# Reading an antibody interface with heat shock protein 90

The target is heat shock protein 90 from flowering plants (Mesangiospermae), possibly a single domain of it: MIKRLVRKTFDMIQDIAESENKEDYKKFWENFGKLLKLGCIEDSGNHKRLTPLLRFHSSKSGDDLISLDQYVENMGEKQNAIYYLATDNLQSAKTARLLEKLLQKDIEVLYLVEPIDEVAIQNLQTYKEKKFVDISKEDLELG

The starting binder is an antibody Fv: VH: QVQLQESGPGLVKPSQTLSLTCSFSGFSEPVSEMNAGWIRQPSGKGLEWLAYIDDKDKTSYNPSLKSRLTISKDTSKNQVSLKITSVTAADTAVYFCARVFLKNFAYWGQGTLVTVSS VL: DIQMTQSTSSLSASVGDRVTITCRASQRIGPKLAWYQQKPGKAVKLLIYYINELNSGVPSRFSGSGSGTDYTLTISSLQQEDFATYFCQQNDNNRFTFGQGTKLEIK

Computed backbone of the complex, before any changes:
């Protein structure tokens, strides 16, 4: 079903996402965000069009949602990875300490609040040549 | 009304090749555009994944059964097939086919019993 | 190799009970965990995928949760039609691995 989205439909969605009225895209995301995530998981042929449309919570966004483009635009010059955390993993004291270190270095962390978010990120692997890094991994090292 | 139906020999002698087919009906997509898999269940036991084939015909197999397995599609008959070579009594089971969606077994057939016995 | 263990092979419960079925992975797995229902003489049904996503047509009394190595299927108010065998399944390493199953019986 998602594989057969017509190119014209993608263009329409992108126009809403780029509009000056942010409330239109917020309403769209509330109704269709899950379908966009599922499309990124299932339809590798269209994930380049779908990925910019995704929205996430982050350590810097408060109650608002951000795009991956916004994350990348805010990255410092020495940061080469997009860091994320499935929020259930904060139960680990090691992961919680690592998150605190990243925040002290002013590194933005995407918060994945639902399992489907993690599936979508794992399927993408990279965005604009930046790797996604799960900060809950035991072997993650920071300088 | 979607349906998957397994078809197989019922009884197979040891060392022979077990051949199974799965017919798909009621789906809007042909089998060439589907992901599909095979699972088996020995009597009173759990489920064991056997094989998977995606919509680009890339295959994946349970490594414990190694090269004994072959999964394939017959697009002219809208079927998926499984072959298991050199069967033994350990291959006695109910065999299920399934359509895979989002890497989950979303639709299953009713299963077909295959008994391996002399 | 990832193994999925359902430590309870059989569970007795009454209609109306809240039932929890557990599944443990031999190592941390990601979000690609599913639950299936099997009844004799009927096709196996996918209930839940990606830990907590309810499949189409599945009653809202079914729910899933968990992270890391520990996962649960919950039936909030057991119905007569829910007596069946339940399997968990993971596919985070591009291999499909099932738990041994938990049979839910009428008491």

The site is mostly helical, with hydrophobic Leu38, Ile41, Pro115, Ile116 and Val119 among polar residues such as Lys34, Glu42 and Asn89. Binder residues carry H: for the heavy chain or L: for the light, and target residues have no prefix. Numbering runs sequentially along each chain.

All structures and outcomes here are computed, and none comes from an experiment. Each variant is made from and compared with the best design so far, called the reference.

## The light-chain loops

What does L:Gly30His do in CDR-L1?

Prediction: The variant ranks far lower. The glycine has no lasting target contact, and the histidine variant cannot be placed reliably, so contacts offer no explanation. The loop may need glycine's small size or backbone freedom.

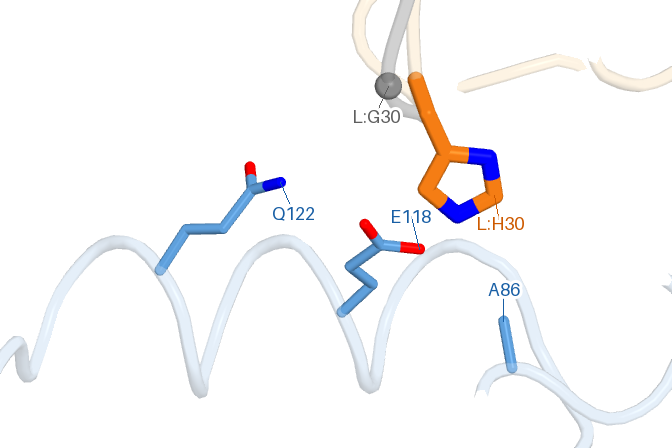
L:Gly30His, with the old residue gray, the new one orange, and target Ala86, Glu118 and Gln122 blue. These views use one predicted model apiece and draw its polar contacts as dashes; some don't hold up in repeat predictions, and the text doesn't count them.

How does L:Ile51Trp fare in CDR-L2?

Prediction: It is computed to be highly unfavorable. Isoleucine rests against Pro115, whereas tryptophan leaves the binding geometry uncertain. Its double ring is probably too bulky here.

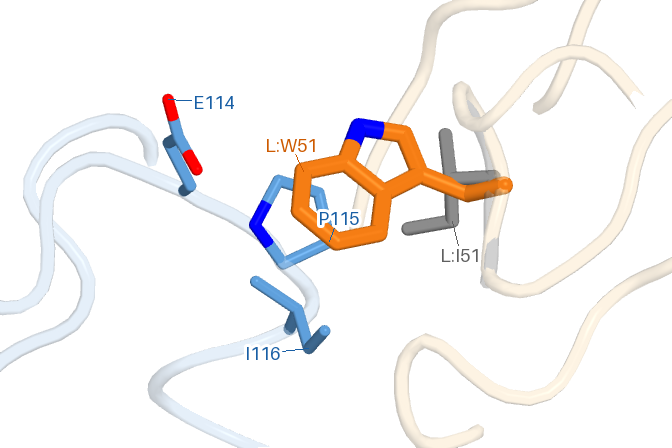
L:Ile51Trp overlaid on the reference pose, with Glu114, Pro115 and Ile116.

And L:Arg28Tyr, back in CDR-L1?

Prediction: This variant is inferior by the score. Arginine hydrogen-bonds to Asn89 and Ser136, while no dependable arrangement emerges with tyrosine. A rigid ring may suit these polar surroundings less than a flexible side chain.

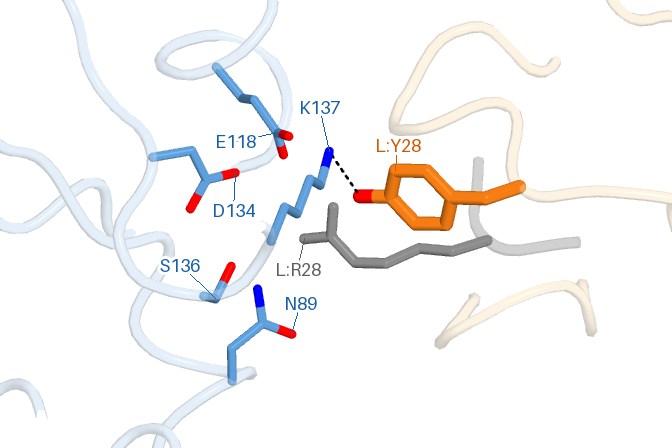
L:Arg28Tyr with Asn89, Glu118 and Ser136.

## Heavy-chain loops and the hydrophobic patch

What follows from reversing a CDR-H2 charge with H:Asp55Lys?

Prediction: The change is predicted to improve binding, and the variant becomes the reference. Neither residue holds a steady target contact in this comparison. Longer-range attraction to acidic Glu42 and Asp43 is a plausible reason.

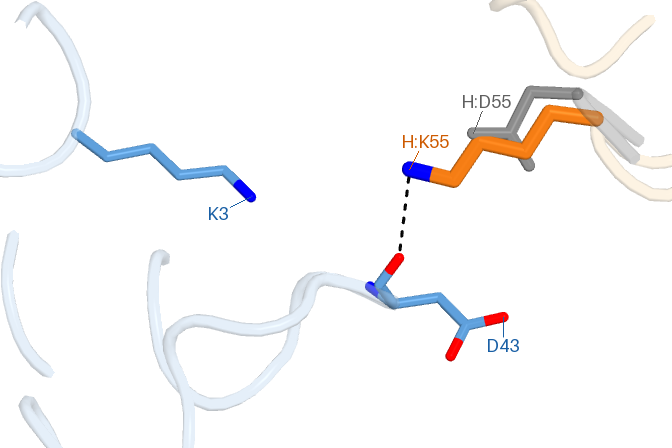
H:Asp55Lys with target Lys3 and Asp43.

What if L:Glu53Val removes a charge from CDR-L2?

Prediction: It is predicted to destabilize the complex greatly. Glutamate forms a salt bridge with Lys34 and touches Ile116, though it also lies near the like-charged Glu114. With valine, the binder has no reliable placement, suggesting that the salt bridge outweighs that repulsion.

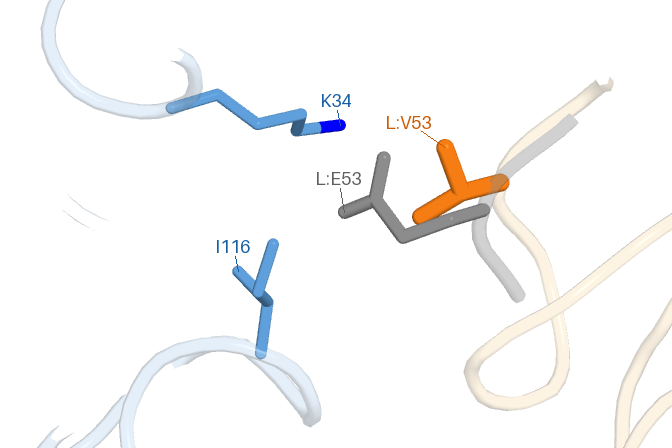
L:Glu53Val with Lys34 and Ile116.

How does the same loop take L:Tyr50Arg?

Prediction: The variant is far inferior by the score. Tyrosine lies against Ile41, Ile116 and Val119, and arginine yields no trustworthy model of the complex. Burying a charge among these hydrophobic residues is probably costly.

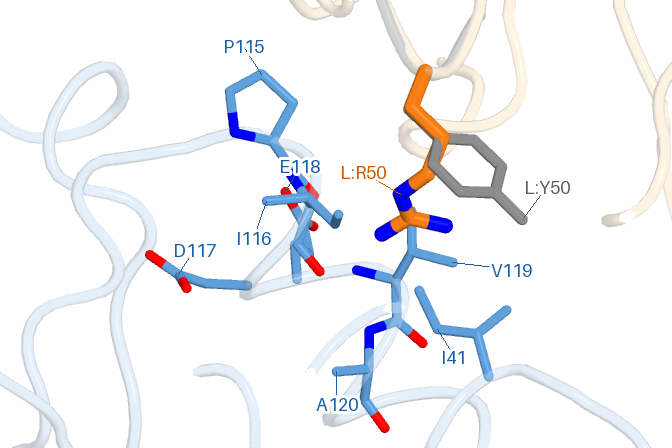
L:Tyr50Arg overlaid on the reference pose, with target residues including Ile41, Ile116 and Val119.

Does adding a hydroxyl in CDR-H3, through H:Phe101Tyr, matter?

Prediction: The rank is about the same, and the reference stays. Phenylalanine leans on Glu42, while tyrosine keeps no consistent contact, so that packing seems to contribute little.

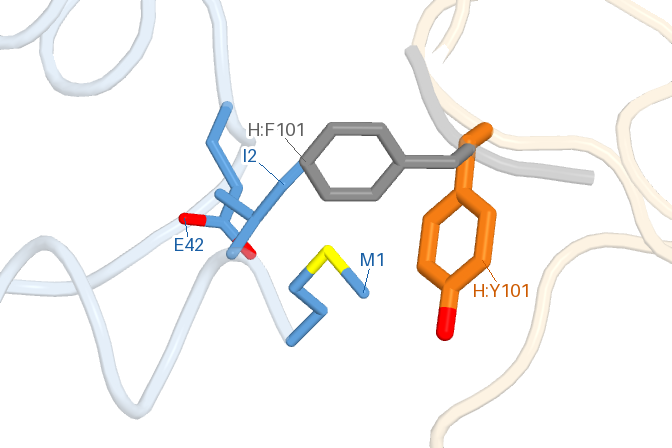
H:Phe101Tyr with Met1, Ile2 and Glu42.

What comes of L:Lys32Leu in CDR-L1?

Prediction: It is computed to be favorable and joins H:Asp55Lys in the reference. Both side chains meet Val119, but leucine likely matches that nonpolar partner better, having no charge to keep hydrated. Contacts also appear in CDR-H3, where the H:Leu102 backbone hydrogen-bonds to Glu42 and H:Lys103 settles against Ile41.

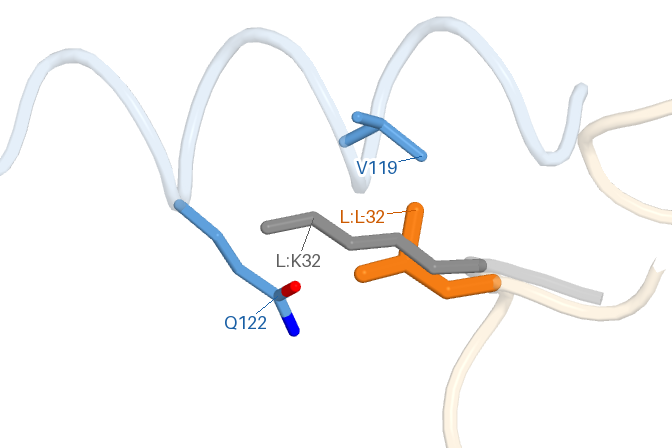
L:Lys32Leu with Val119 and Gln122.

## Along CDR-H3

Where does H:Lys103Gln rank?

Prediction: It is roughly level with the reference and is not kept. Lysine's packing against Ile41 gives way to a hydrogen bond from glutamine to Asn123, apparently an even trade.

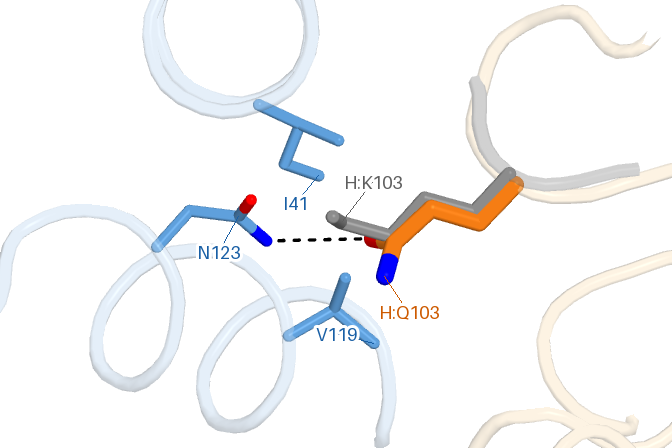
H:Lys103Gln with Ile41, Val119 and Asn123.

What about H:Leu102Arg next door?

Prediction: This change is predicted to impair binding. Leucine contacts Leu38, Ile41 and Glu42. Arginine still reaches Leu38 and Glu42 and adds a salt bridge to the latter, but loses the Ile41 contact and the backbone hydrogen bond. The charge pair seems not to repay that loss of fit.

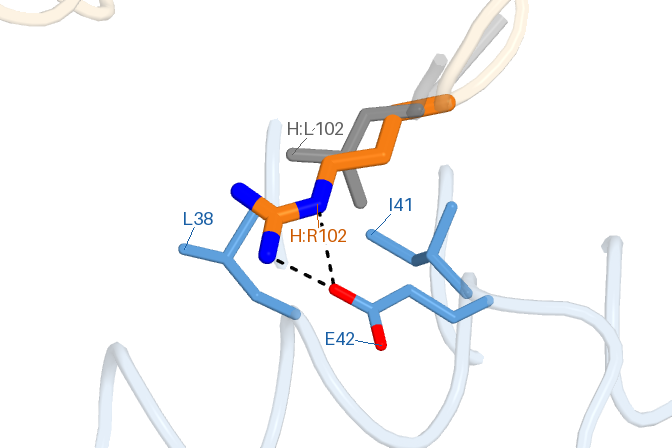
H:Leu102Arg with Leu38, Ile41 and Glu42.

## CDR-L2 and CDR-H2

What happens when L:Ile51Ala shortens a side chain?

Prediction: The variant ranks lower. Alanine loses isoleucine's contact with Pro115. Taken with the tryptophan result, this suggests a need for a medium-sized hydrophobic residue.

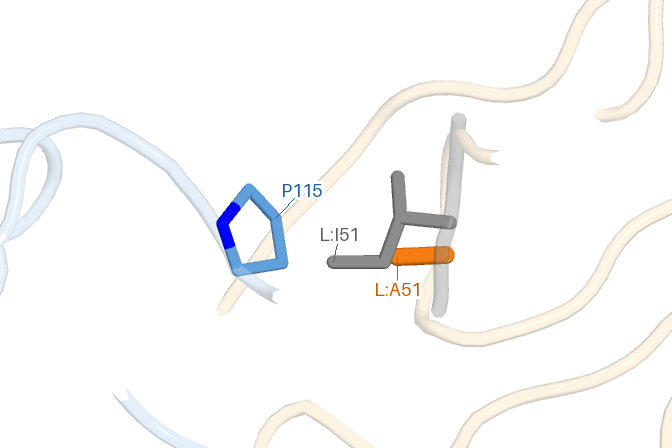
L:Ile51Ala with Pro115.

What does the charge reversal H:Lys58Glu do in CDR-H2?

Prediction: It is computed to be about neutral and is not carried forward. Neither lysine nor glutamate engages the target, so this position is probably too remote for its charge to matter.

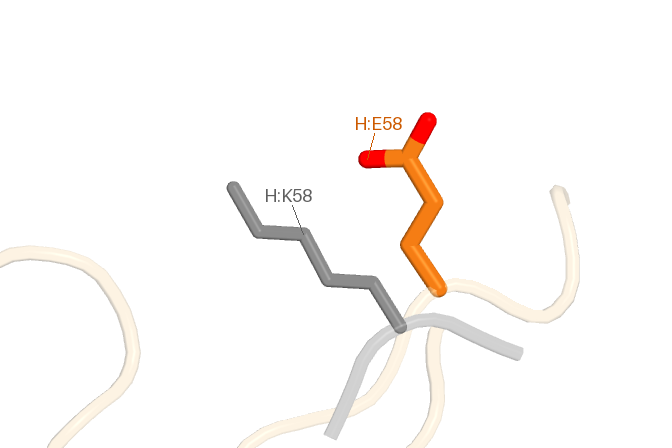
H:Lys58Glu, with no target residue near enough to draw.

How does L:Tyr50Asp compare with the reference?

Prediction: It ranks far lower. With tyrosine's ring gone from Ile41, Ile116 and Val119, the binder finds no convincing position. Both charges fare badly here, which points to a need for broad nonpolar contact.

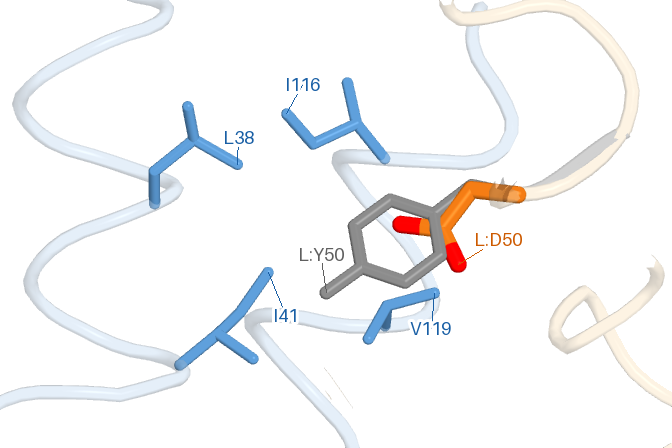
L:Tyr50Asp overlaid on the reference pose, with Leu38, Ile41, Ile116 and Val119.

## CDR-L1, the framework and CDR-H3

What is the effect of L:Arg28Gln?

Prediction: Predicted binding is essentially unchanged, and arginine stays. Glutamine gives up the hydrogen bond to Asn89 without replacing it. That bond thus looks dispensable, and tyrosine's earlier penalty more likely reflects its shape.

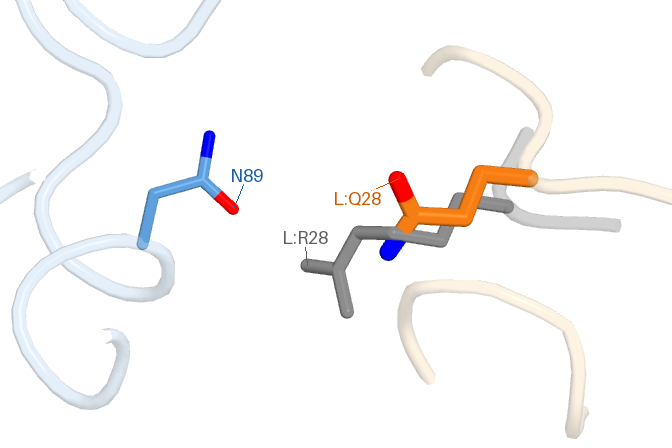
L:Arg28Gln with Asn89.

Suppose L:Pro31Gly replaces a rigid residue with a flexible one: what then?

Prediction: The two designs rank about equally, so proline remains. Proline sits against Pro115, Glu118 and Val119, which glycine only grazes, and H:Leu102 also loses its Ile41 contact. In possible compensation, L:Arg28 gains salt bridges to Asp88 and Glu118 and packing against Asn89, while L:Glu53 is no longer close to Glu114.

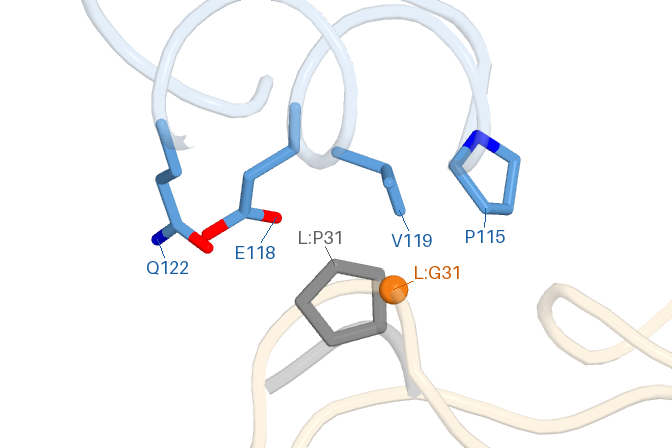
L:Pro31Gly with Pro115, Glu118, Val119 and Gln122.

How does the framework change L:Tyr49Gly fare?

Prediction: It is predicted to destabilize the complex. Tyrosine only brushes Leu38, glycine has no steady contact, and the close approach of L:Glu53 to Glu114 disappears. These contacts hardly explain the result, but the ring may brace neighboring CDR-L2.

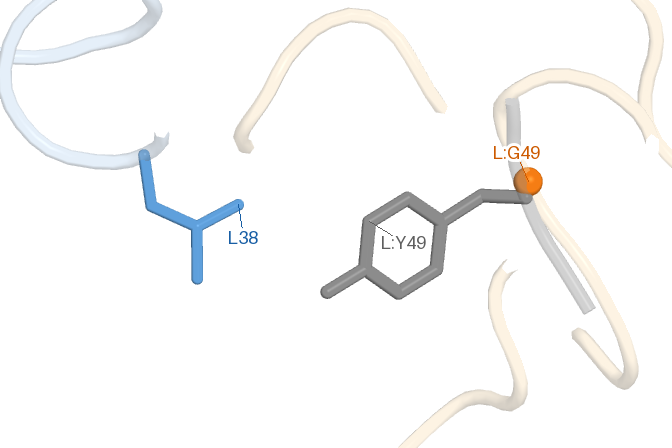
L:Tyr49Gly with Leu38.

What does H:Phe101Tyr do now that the reference carries L:Leu32?

Prediction: It again ranks about the same and is not adopted. This time both rings rest on Glu42, and the hydroxyl brings no evident benefit.

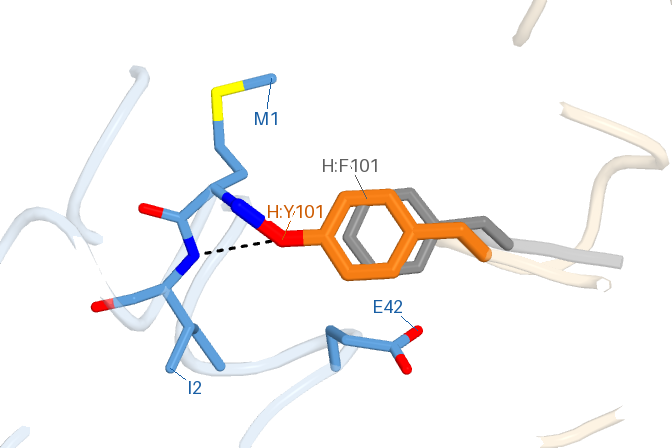
H:Phe101Tyr beside Met1, Ile2 and Glu42.

## The whole interface

The best design overall is H:Asp55Lys + L:Lys32Leu: VH: QVQLQESGPGLVKPSQTLSLTCSFSGFSEPVSEMNAGWIRQPSGKGLEWLAYIDKKDKTSYNPSLKSRLTISKDTSKNQVSLKITSVTAADTAVYFCARVFLKNFAYWGQGTLVTVSS VL: DIQMTQSTSSLSASVGDRVTITCRASQRIGPLLAWYQQKPGKAVKLLIYYINELNSGVPSRFSGSGSGTDYTLTISSLQQEDFATYFCQQNDNNRFTFGQGTKLEIK

It ranks far higher than the start, and its interface is predicted with moderate confidence. In this model H:Lys55 forms a salt bridge with Glu42, a contact not established when the change first enters.

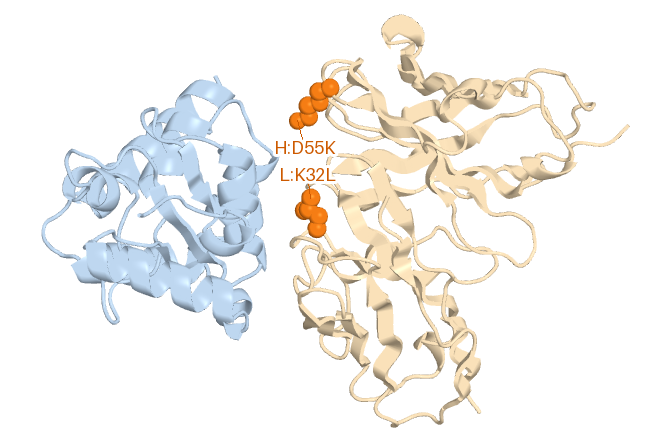
The final complex, with the target pale blue, the binder pale orange, and the side chains from H:Asp55Lys + L:Lys32Leu as orange spheres.

So what does this target want? The predictions favor a hydrophobic center: an aromatic ring at L:50 over Ile41, Ile116 and Val119, a medium-sized nonpolar residue at L:51 against Pro115, and leucines at L:32 against Val119 and at H:102 against Leu38 and Ile41. Around it they favor complementary charges, with L:Glu53 facing Lys34 and H:Lys55 facing Glu42. They also favor keeping L:Gly30 and L:Tyr49, perhaps for loop shape.

Positions H:58, H:101, H:103 and L:31 tolerate the changes tried, and L:28 accepts glutamine but not tyrosine. The predictions argue against charge at L:50 or H:102, a much larger or smaller side chain at L:51, and giving up the salt bridge to Lys34.